Antibody Fv against an Hpt domain-containing protein: notes on successive edits

The target is an Hpt domain-containing protein from Nocardioides.

Target sequence: MTAIPGGTSAVDTAVLDDLGRQLGAREEAEEILQMLLDSLEERLRALLQAERDGDAEVLRRVAHSLRSTSYQMGSVVLAGAAGRVEQGQADAESVLPVARAAEAEWRAWLAG

Starting binder, an antibody Fv numbered sequentially along each chain: VH: QVQLVQSGAEVKKPGSSVKVSCKASGGLFRFFIISWVRQAPGQGLEWMGGILSILDMTNYAQKFQGRVTITADESTSTAYMELSSLRSEDTAVYYCARSLLAPSSDNAVVWGQGTTVTVSS VL: QSVLTQPPSVSEAPRQRVTISCSGSSSNFGDYDVNWYQQLPGKAPKLLIYYNNYRLSGVSDRFSGSKSGTSASLAISGLQSEDEADYYCAAQERYSIPMVFGGGTQLTVL

Structure prediction before any mutation:
Amino acid sequence: MTAIPGGTSAVDTAVLDDLGRQLGAREEAEEILQMLLDSLEERLRALLQAERDGDAEVLRRVAHSLRSTSYQMGSVVLAGAAGRVEQGQADAESVLPVARAAEAEWRAWLAG
Amino acid sequence: QVQLVQSGAEVKKPGSSVKVSCKASGGLFRFFIISWVRQAPGQGLEWMGGILSILDMTNYAQKFQGRVTITADESTSTAYMELSSLRSEDTAVYYCARSLLAPSSDNAVVWGQGTTVTVSS
Amino acid sequence: QSVLTQPPSVSEAPRQRVTISCSGSSSNFGDYDVNWYQQLPGKAPKLLIYYNNYRLSGVSDRFSGSKSGTSASLAISGLQSEDEADYYCAAQERYSIPMVFGGGTQLTVL
């Protein structure tokens, strides 16, 4: 039986650690993650704007991009939230609290 | 060792398009920036654009905005550069290059062998 | 967009030292990391120096890079005839895809 550490995690940091090992240095994973974080606000803004505009094709593309990048950087939870928006099952605003949680955990990994 | 292998030379007419491929070996394709750089005969190096597929990010030099499209296929570890509305001044050698992100790595920037594109009537 | 200025040509005698400059037109040049490339006649460019002053493994220690807040330099000591080439600086803002090349410097060893 595998015990889950206390609390629910928005980011699986083992994915980030493994990325660093695959790339040969933690710093390579840090650079990629920093680029994601620097773009995150714009990605969220684009998602909200596409929904406000009623532009279903742009909404789907932006949600898909966020889902894929979140999954690859260790946030299955944020990828899931973005996926529900992509599939028309949730409003774009539903992504925001999950994105804030993932952002905090991603920044903690960068610091540590 | 990582290698970038580009598609072969092309001769094109003005007004047409060219699509050059750049296949990477060595794995981890989605984690590196693939840049496209060209060099016209007797001229310097000119960055055209780049892609980082893990983040679904592309950027283009302003000079080429609207004429260049850079894409990637992660399943084949291949990047593509398509340049449209070709003119004679687009005659050049086109290189792809894989970029390092962090200084603590001894990994080198790796260049493809170059693809000569000749635009003539 | 930044423009990188290099002297079009430099020359120096064998066994001497030469420095090739690279200066940015942007006031924020200090935020950029600089690479240096050697291009021998008829060949693809070859990386020598990355991240301002890190020498690529296998590159002779006669090559060194440096950067101030306003410019970068490539120094070559102990000049040899095989060092005759074009040299390019390239700059990239950290955590960014865009980059820019200098115009290139033709080195002649007299």

Structures and binding outcomes here are computed predictions; none has been measured.

The first candidate carries two heavy-chain edits, p.Leu52Asp in CDR-H2 and p.Ser105Arg in CDR-H3. In the starting binder, Leu52 rests against target Met35, while Ser105 has only slight contact with target Glu28. Summary line: p.Leu52Asp with p.Ser105Arg and predicted binding to the target. Direction: sharply downward. The model gives no reliable placement for the edited binder, so its new contacts cannot be read. A likely factor is that a charged aspartate suits the nonpolar side of Met35 poorly, though the arginine edit may share the blame. The starting binder remains the running best.

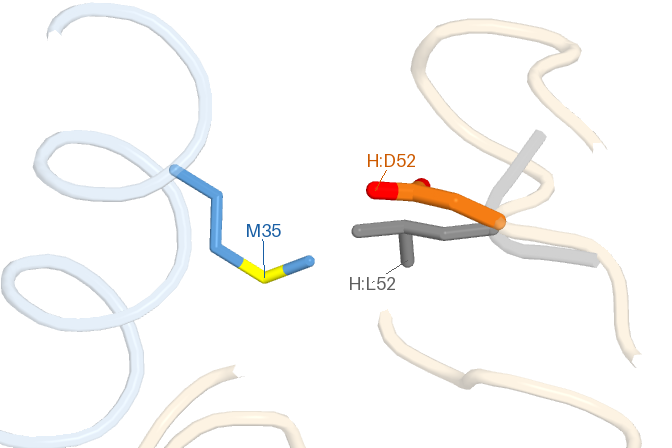
Close-up of heavy-chain p.Leu52Asp laid onto the earlier design's pose, with the old side chain in gray, the new one in orange and target Met35 in blue. Here and below, any dashes link polar atoms that lie close in one sampled model; the text goes by what most predictions agree on, which may be fewer bonds.

The next candidate pairs heavy-chain p.Leu52Ala with heavy-chain p.Ile54Pro, both in CDR-H2. Leu52 again starts against target Met35, and Ile54 against target Gln72. The effect of the pair on predicted binding, judged against the running best, is a large reduction. Once more the model cannot place the binder dependably. Alanine is nonpolar but much smaller than leucine, so it probably offers Met35 too little surface; proline may also disturb the loop. The two effects cannot be separated, and the running best is unchanged.

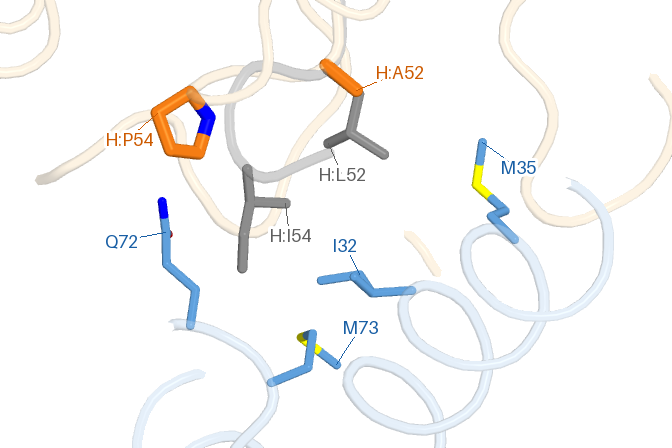
Close-up of heavy-chain p.Leu52Ala and p.Ile54Pro laid onto the earlier design's pose, with target Ile32, Met35, Gln72 and Met73.

This candidate stays in CDR-H2 with heavy-chain p.Ile54Asn and p.Leu55Trp. Ile54 touches target Gln72. Leu55 sits among target Ile32, Met35, Leu36 and Thr69, and its backbone hydrogen-bonds to target Arg43. In this model, the two edits together appear to leave the binder far worse at binding the target. The binder settles in a different pose: Asn54 has no lasting contact, and Trp55 lies against target Tyr71 instead of its former neighbors. Tryptophan is probably too large for the space leucine filled. The running best stands.

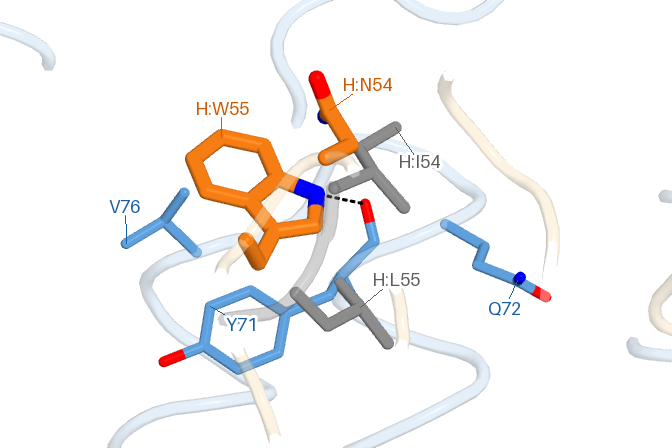
Close-up of heavy-chain p.Ile54Asn and p.Leu55Trp, with the old binder laid onto the new pose and target Tyr71, Gln72 and Val76 drawn.

Attention moves to CDR-H1, with heavy-chain p.Leu28Val and p.Phe31Trp. Leu28 contacts target Gln22 and Leu23; Phe31 contacts target Leu19, Leu23 and Ile32. Scored p.Leu28Val with p.Phe31Trp. Verdict: predicted neutral, about level with the running best, which is kept. The pose shifts. Val28 loses steady contact, while Trp31 still meets Leu19 and Leu23 and adds Gln22, but gives up Ile32. New hydrogen bonds from heavy-chain Arg30 to Gln22 and Glu74 to Gln72 appear as other contacts vanish. A plausible reading is that another large aromatic ring can do much of phenylalanine's work here.

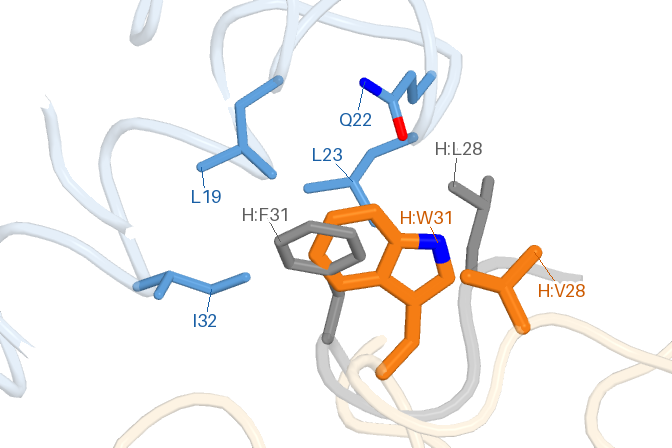
Close-up of heavy-chain p.Leu28Val and p.Phe31Trp, with target Leu19, Gln22, Leu23 and Ile32.

Here one edit falls on each chain: heavy-chain p.Leu55Phe in CDR-H2 and light-chain p.Tyr95Leu in CDR-L3. Leu55 has its cluster of Ile32, Met35, Leu36 and Thr69 on the target, plus the backbone bond to Arg43. Light-chain Tyr95 rests against target Glu31 and Gln34. Summary line: p.Leu55Phe with p.Tyr95Leu and predicted binding to the target. Direction: sharply downward. No dependable pose emerges. Phenylalanine is nonpolar like leucine, so its larger, flat ring may be the difficulty, but this pairing cannot show which edit matters. Neither is carried forward.

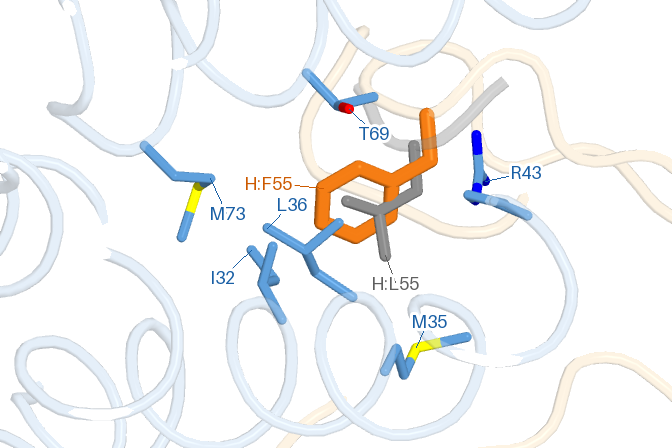
Close-up of heavy-chain p.Leu55Phe, with target Ile32, Met35, Leu36, Arg43, Thr69 and Met73.

Another candidate combines heavy-chain p.Phe31Met in CDR-H1 with heavy-chain p.Leu55Asp in CDR-H2. The old residues are the ones already described: Phe31 against target Leu19, Leu23 and Ile32, and Leu55 in its largely nonpolar cluster. The effect of the pair on predicted binding, judged against the running best, is a large reduction. The modelled binder moves to another pose, where Met31 meets target Val15 and Gln72 and Asp55 forms a salt bridge with target Arg67. That charge pairing does not appear to repay the loss of the original nonpolar contacts. The running best does not change.

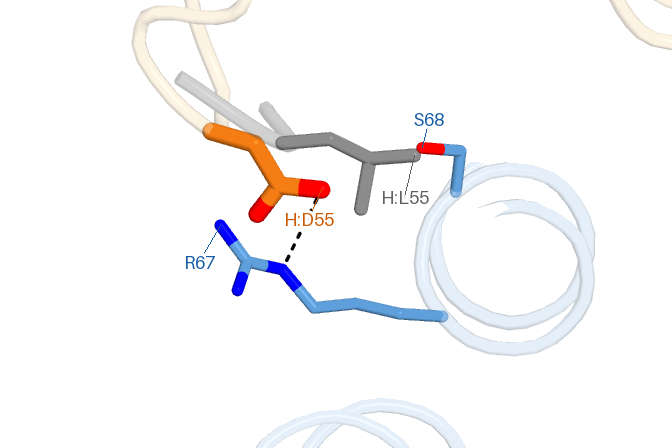
Close-up of heavy-chain p.Leu55Asp, with the old binder laid onto the new pose and target Arg67 and Ser68 drawn.

Position 55 is edited again, as heavy-chain p.Leu55Gln, together with heavy-chain p.Leu100Lys in CDR-H3. Leu55 keeps the same target neighbors as before; Leu100 has just a light touch on target Glu28. In this model, the two edits appear to leave the binder far worse at binding the target. There is no trustworthy pose from which to read replacements. Glutamine is close to leucine in size but polar, which probably suits this greasy patch badly. Lysine could in principle attract Glu28, yet no such contact can be confirmed. The running best holds.

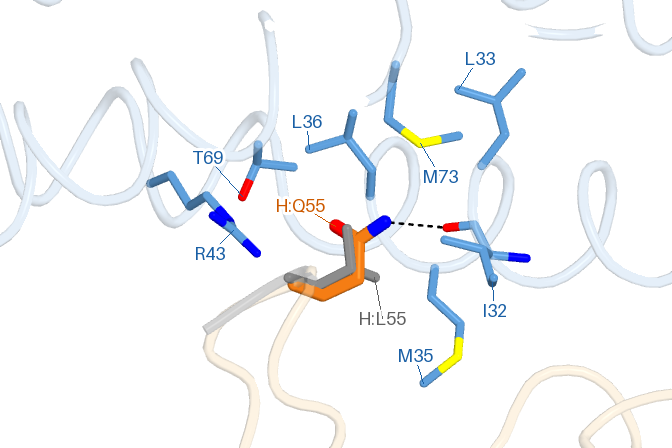
Close-up of heavy-chain p.Leu55Gln, with target Ile32, Leu33, Met35, Leu36, Arg43, Thr69 and Met73.

In CDR-H3, this candidate has heavy-chain p.Ala102Arg and p.Pro103Gln. Ala102 contacts target Glu27 and Glu28, whereas Pro103 has no lasting target contact. Scored p.Ala102Arg with p.Pro103Gln. Verdict: a predicted gain. Both edits are carried forward into a new running best. Arg102 now reaches target Glu31 and forms a salt bridge with it, while Gln103 still makes no steady contact. Nearby, Leu100 gains contact with Glu28, Leu101 with Met35, and Ser104 a hydrogen bond to Glu28. Positive charge facing acidic residues is the likely benefit, though the edits are not tested apart.

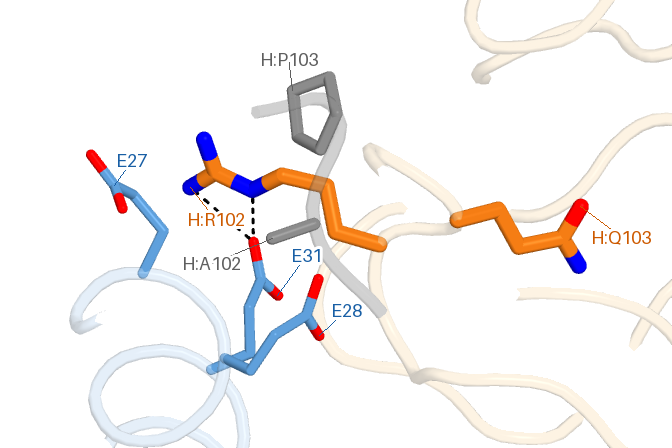
Close-up of heavy-chain p.Ala102Arg and p.Pro103Gln, with target Glu27, Glu28 and Glu31.

On top of those edits come two in light-chain CDR-L3, p.Tyr95Leu and p.Pro98Asp. Tyr95 lies against target Glu31 and Gln34; Pro98 does not steadily touch the target. Summary line: p.Tyr95Leu with p.Pro98Asp and predicted binding to the target. Direction: upward. Both are kept in the new running best. Leu95 retains Glu31 and Gln34, adds Met35, and hydrogen-bonds to Glu31 through its backbone. Asp98 remains without contact. Leucine's nonpolar side chain probably suits Met35. The gain comes even though the Arg102 salt bridge and the contact between Leu52 and Met35 are absent from this model.

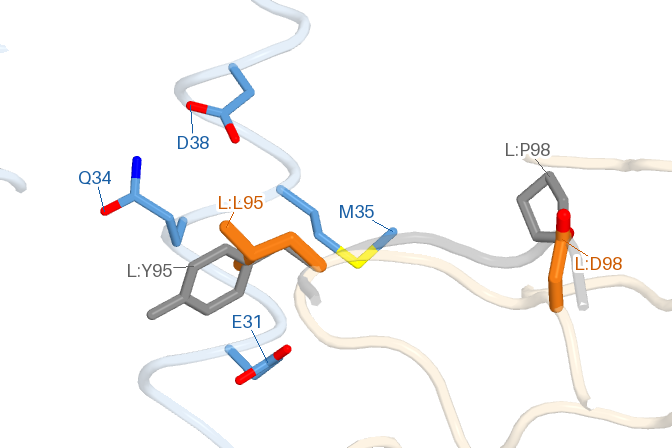
Close-up of light-chain p.Tyr95Leu and p.Pro98Asp, with target Glu31, Gln34, Met35 and Asp38.

The next pair is heavy-chain p.Leu100Tyr in CDR-H3 and light-chain p.Leu95Met in CDR-L3. In the running best, Leu100 contacts target Leu23 and Glu28, and Leu95 has the contacts just described. The effect of the pair on predicted binding, judged against the running best, is a large reduction. Tyr100 loses steady target contact. Met95 keeps Glu31 and Gln34 but loses Met35 and the backbone hydrogen bond. The Arg102 salt bridge to Glu31 returns without rescuing the prediction. Tyrosine's bulk may not fit where leucine did, but the share of each edit is unknown. Neither is adopted.

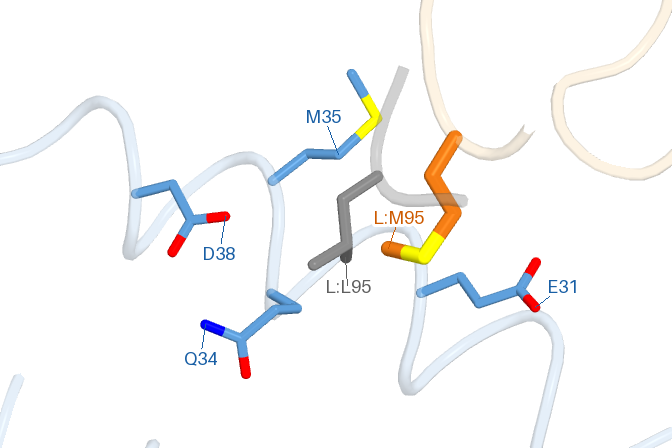
Close-up of light-chain p.Leu95Met, with target Glu31, Gln34, Met35 and Asp38.

Two heavy-chain loops change in this candidate: p.Phe31Asn in CDR-H1 and p.Arg102Thr in CDR-H3. Phe31 contacts target Leu19, Leu23 and Ile32. Arg102 now contacts target Glu27, Glu28 and Glu31, with a backbone hydrogen bond to Glu28. In this model, the edits appear to leave the binder far worse at binding the target. The pose shifts, and neither Asn31 nor Thr102 keeps a steady contact. Small polar asparagine cannot replace the nonpolar ring, and threonine lacks arginine's charge; either loss could contribute. The running best remains.

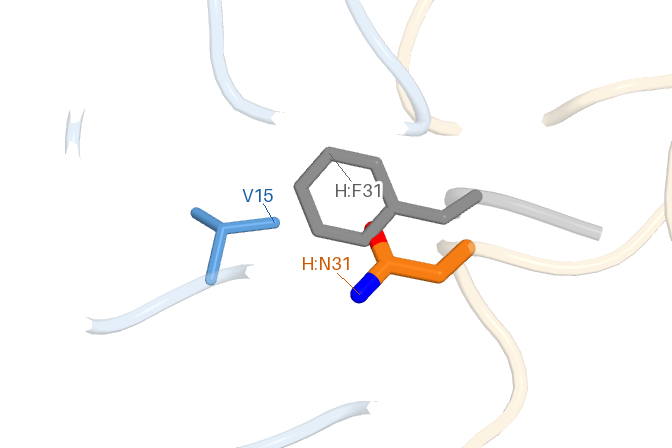
Close-up of heavy-chain p.Phe31Asn, with the old binder laid onto the new pose and target Val15 drawn.

Here the heavy-chain edits are p.Asp56Leu in CDR-H2 and p.Leu100Pro in CDR-H3. Asp56 hydrogen-bonds to target Ser65, and Leu100 touches target Leu23 and Glu28. Scored p.Asp56Leu with p.Leu100Pro. Verdict: a predicted loss, plain in size. Leu56 still lies against Ser65 but cannot hydrogen-bond through its nonpolar side chain, and Pro100 has no lasting contact. Losing both interactions probably matters, although their separate weights are unclear. Neither edit is retained.

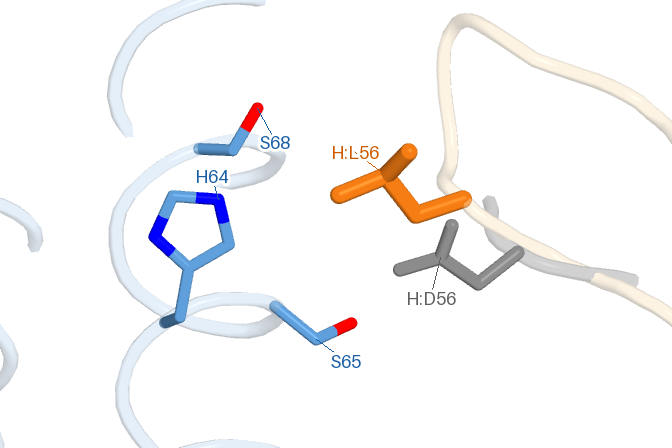
Close-up of heavy-chain p.Asp56Leu, with target His64, Ser65 and Ser68.

This candidate joins heavy-chain p.Arg30Ile in CDR-H1 to heavy-chain p.Leu101Pro in CDR-H3. Arg30 rests against target Gln72. Leu101 contacts target Glu31, Ile32 and Met35, and its backbone hydrogen-bonds to target Glu28. Summary line: p.Arg30Ile with p.Leu101Pro and predicted binding to the target. Direction: upward. Both edits enter the running best. Ile30 keeps the Gln72 contact; Pro101 keeps Glu31 and Ile32 but loses Met35 and the backbone bond. The contacts do not explain the gain, since they are fewer. Proline's stiffness might steady the loop, but that is only a guess.

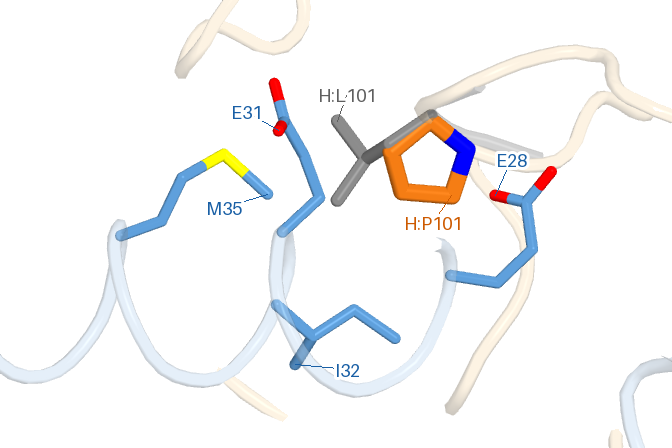
Close-up of heavy-chain p.Leu101Pro, with target Glu28, Glu31, Ile32 and Met35.

Position 101 changes again, with heavy-chain p.Pro101Arg in CDR-H3 alongside heavy-chain p.Met57Ile in CDR-H2. Pro101 contacts target Glu31 and Ile32, and Met57 contacts target Met35. The effect of the pair on predicted binding, judged against the running best, is a reduction. Arg101 forms a salt bridge with Glu31, as does Arg102, but light-chain Arg94 loses its own salt bridge there and Leu95 its backbone bond. Ile57 only grazes Met35. Crowding several arginines around one glutamate may explain part of the loss. The running best is left as it was.

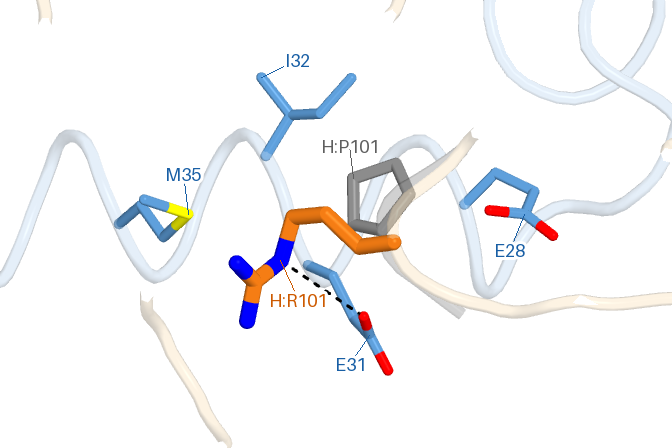
Close-up of heavy-chain p.Pro101Arg, with target Glu28, Glu31, Ile32 and Met35.

The overall best is therefore the binder with heavy-chain p.Arg30Ile, p.Leu101Pro, p.Ala102Arg and p.Pro103Gln, and light-chain p.Tyr95Leu and p.Pro98Asp. Its predicted binding is far better than that of the starting binder.

Best binder sequence: VH: QVQLVQSGAEVKKPGSSVKVSCKASGGLFIFFIISWVRQAPGQGLEWMGGILSILDMTNYAQKFQGRVTITADESTSTAYMELSSLRSEDTAVYYCARSLPRQSSDNAVVWGQGTTVTVSS VL: QSVLTQPPSVSEAPRQRVTISCSGSSSNFGDYDVNWYQQLPGKAPKLLIYYNNYRLSGVSDRFSGSKSGTSASLAISGLQSEDEADYYCAAQERLSIDMVFGGGTQLTVL

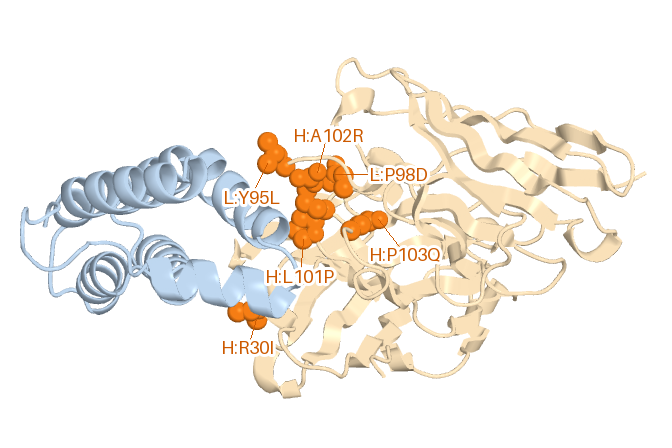
The whole complex, with the target in pale blue, the binder in pale orange and the side chains that differ from the start as orange spheres.

What the predictions favor is a nonpolar heavy-chain core facing target Leu19, Leu23, Ile32, Met35 and Leu36, flanked by groups that suit the acidic Glu27, Glu28 and Glu31. Heavy-chain position 55 is the most consistent case: leucine is favored, and tryptophan, phenylalanine, aspartate and glutamine all accompany large predicted losses, though always with a second edit. Leucine at 52 and isoleucine at 54 also look worth keeping, on thinner evidence. Position 31 seems to want a large aromatic side chain, since tryptophan is tolerated while methionine and asparagine appear only in losing pairs. Leucine is likewise favored at 100 over lysine, tyrosine or proline.

Around the acidic residues, arginine at heavy-chain 102 and light-chain 94 offers matching charge, while adding another at 101 is not favored; proline there does better. Leucine at light-chain 95 looks suitable beside Met35, although it also appears in one losing pair. Aspartate at heavy-chain 56 is worth keeping for its bond to Ser65. The things to avoid are polar or oversized replacements in the nonpolar core, and trading a well-fitted contact for a new salt bridge. Because every candidate carries two edits, these remain leads for single-edit tests, not settled rules.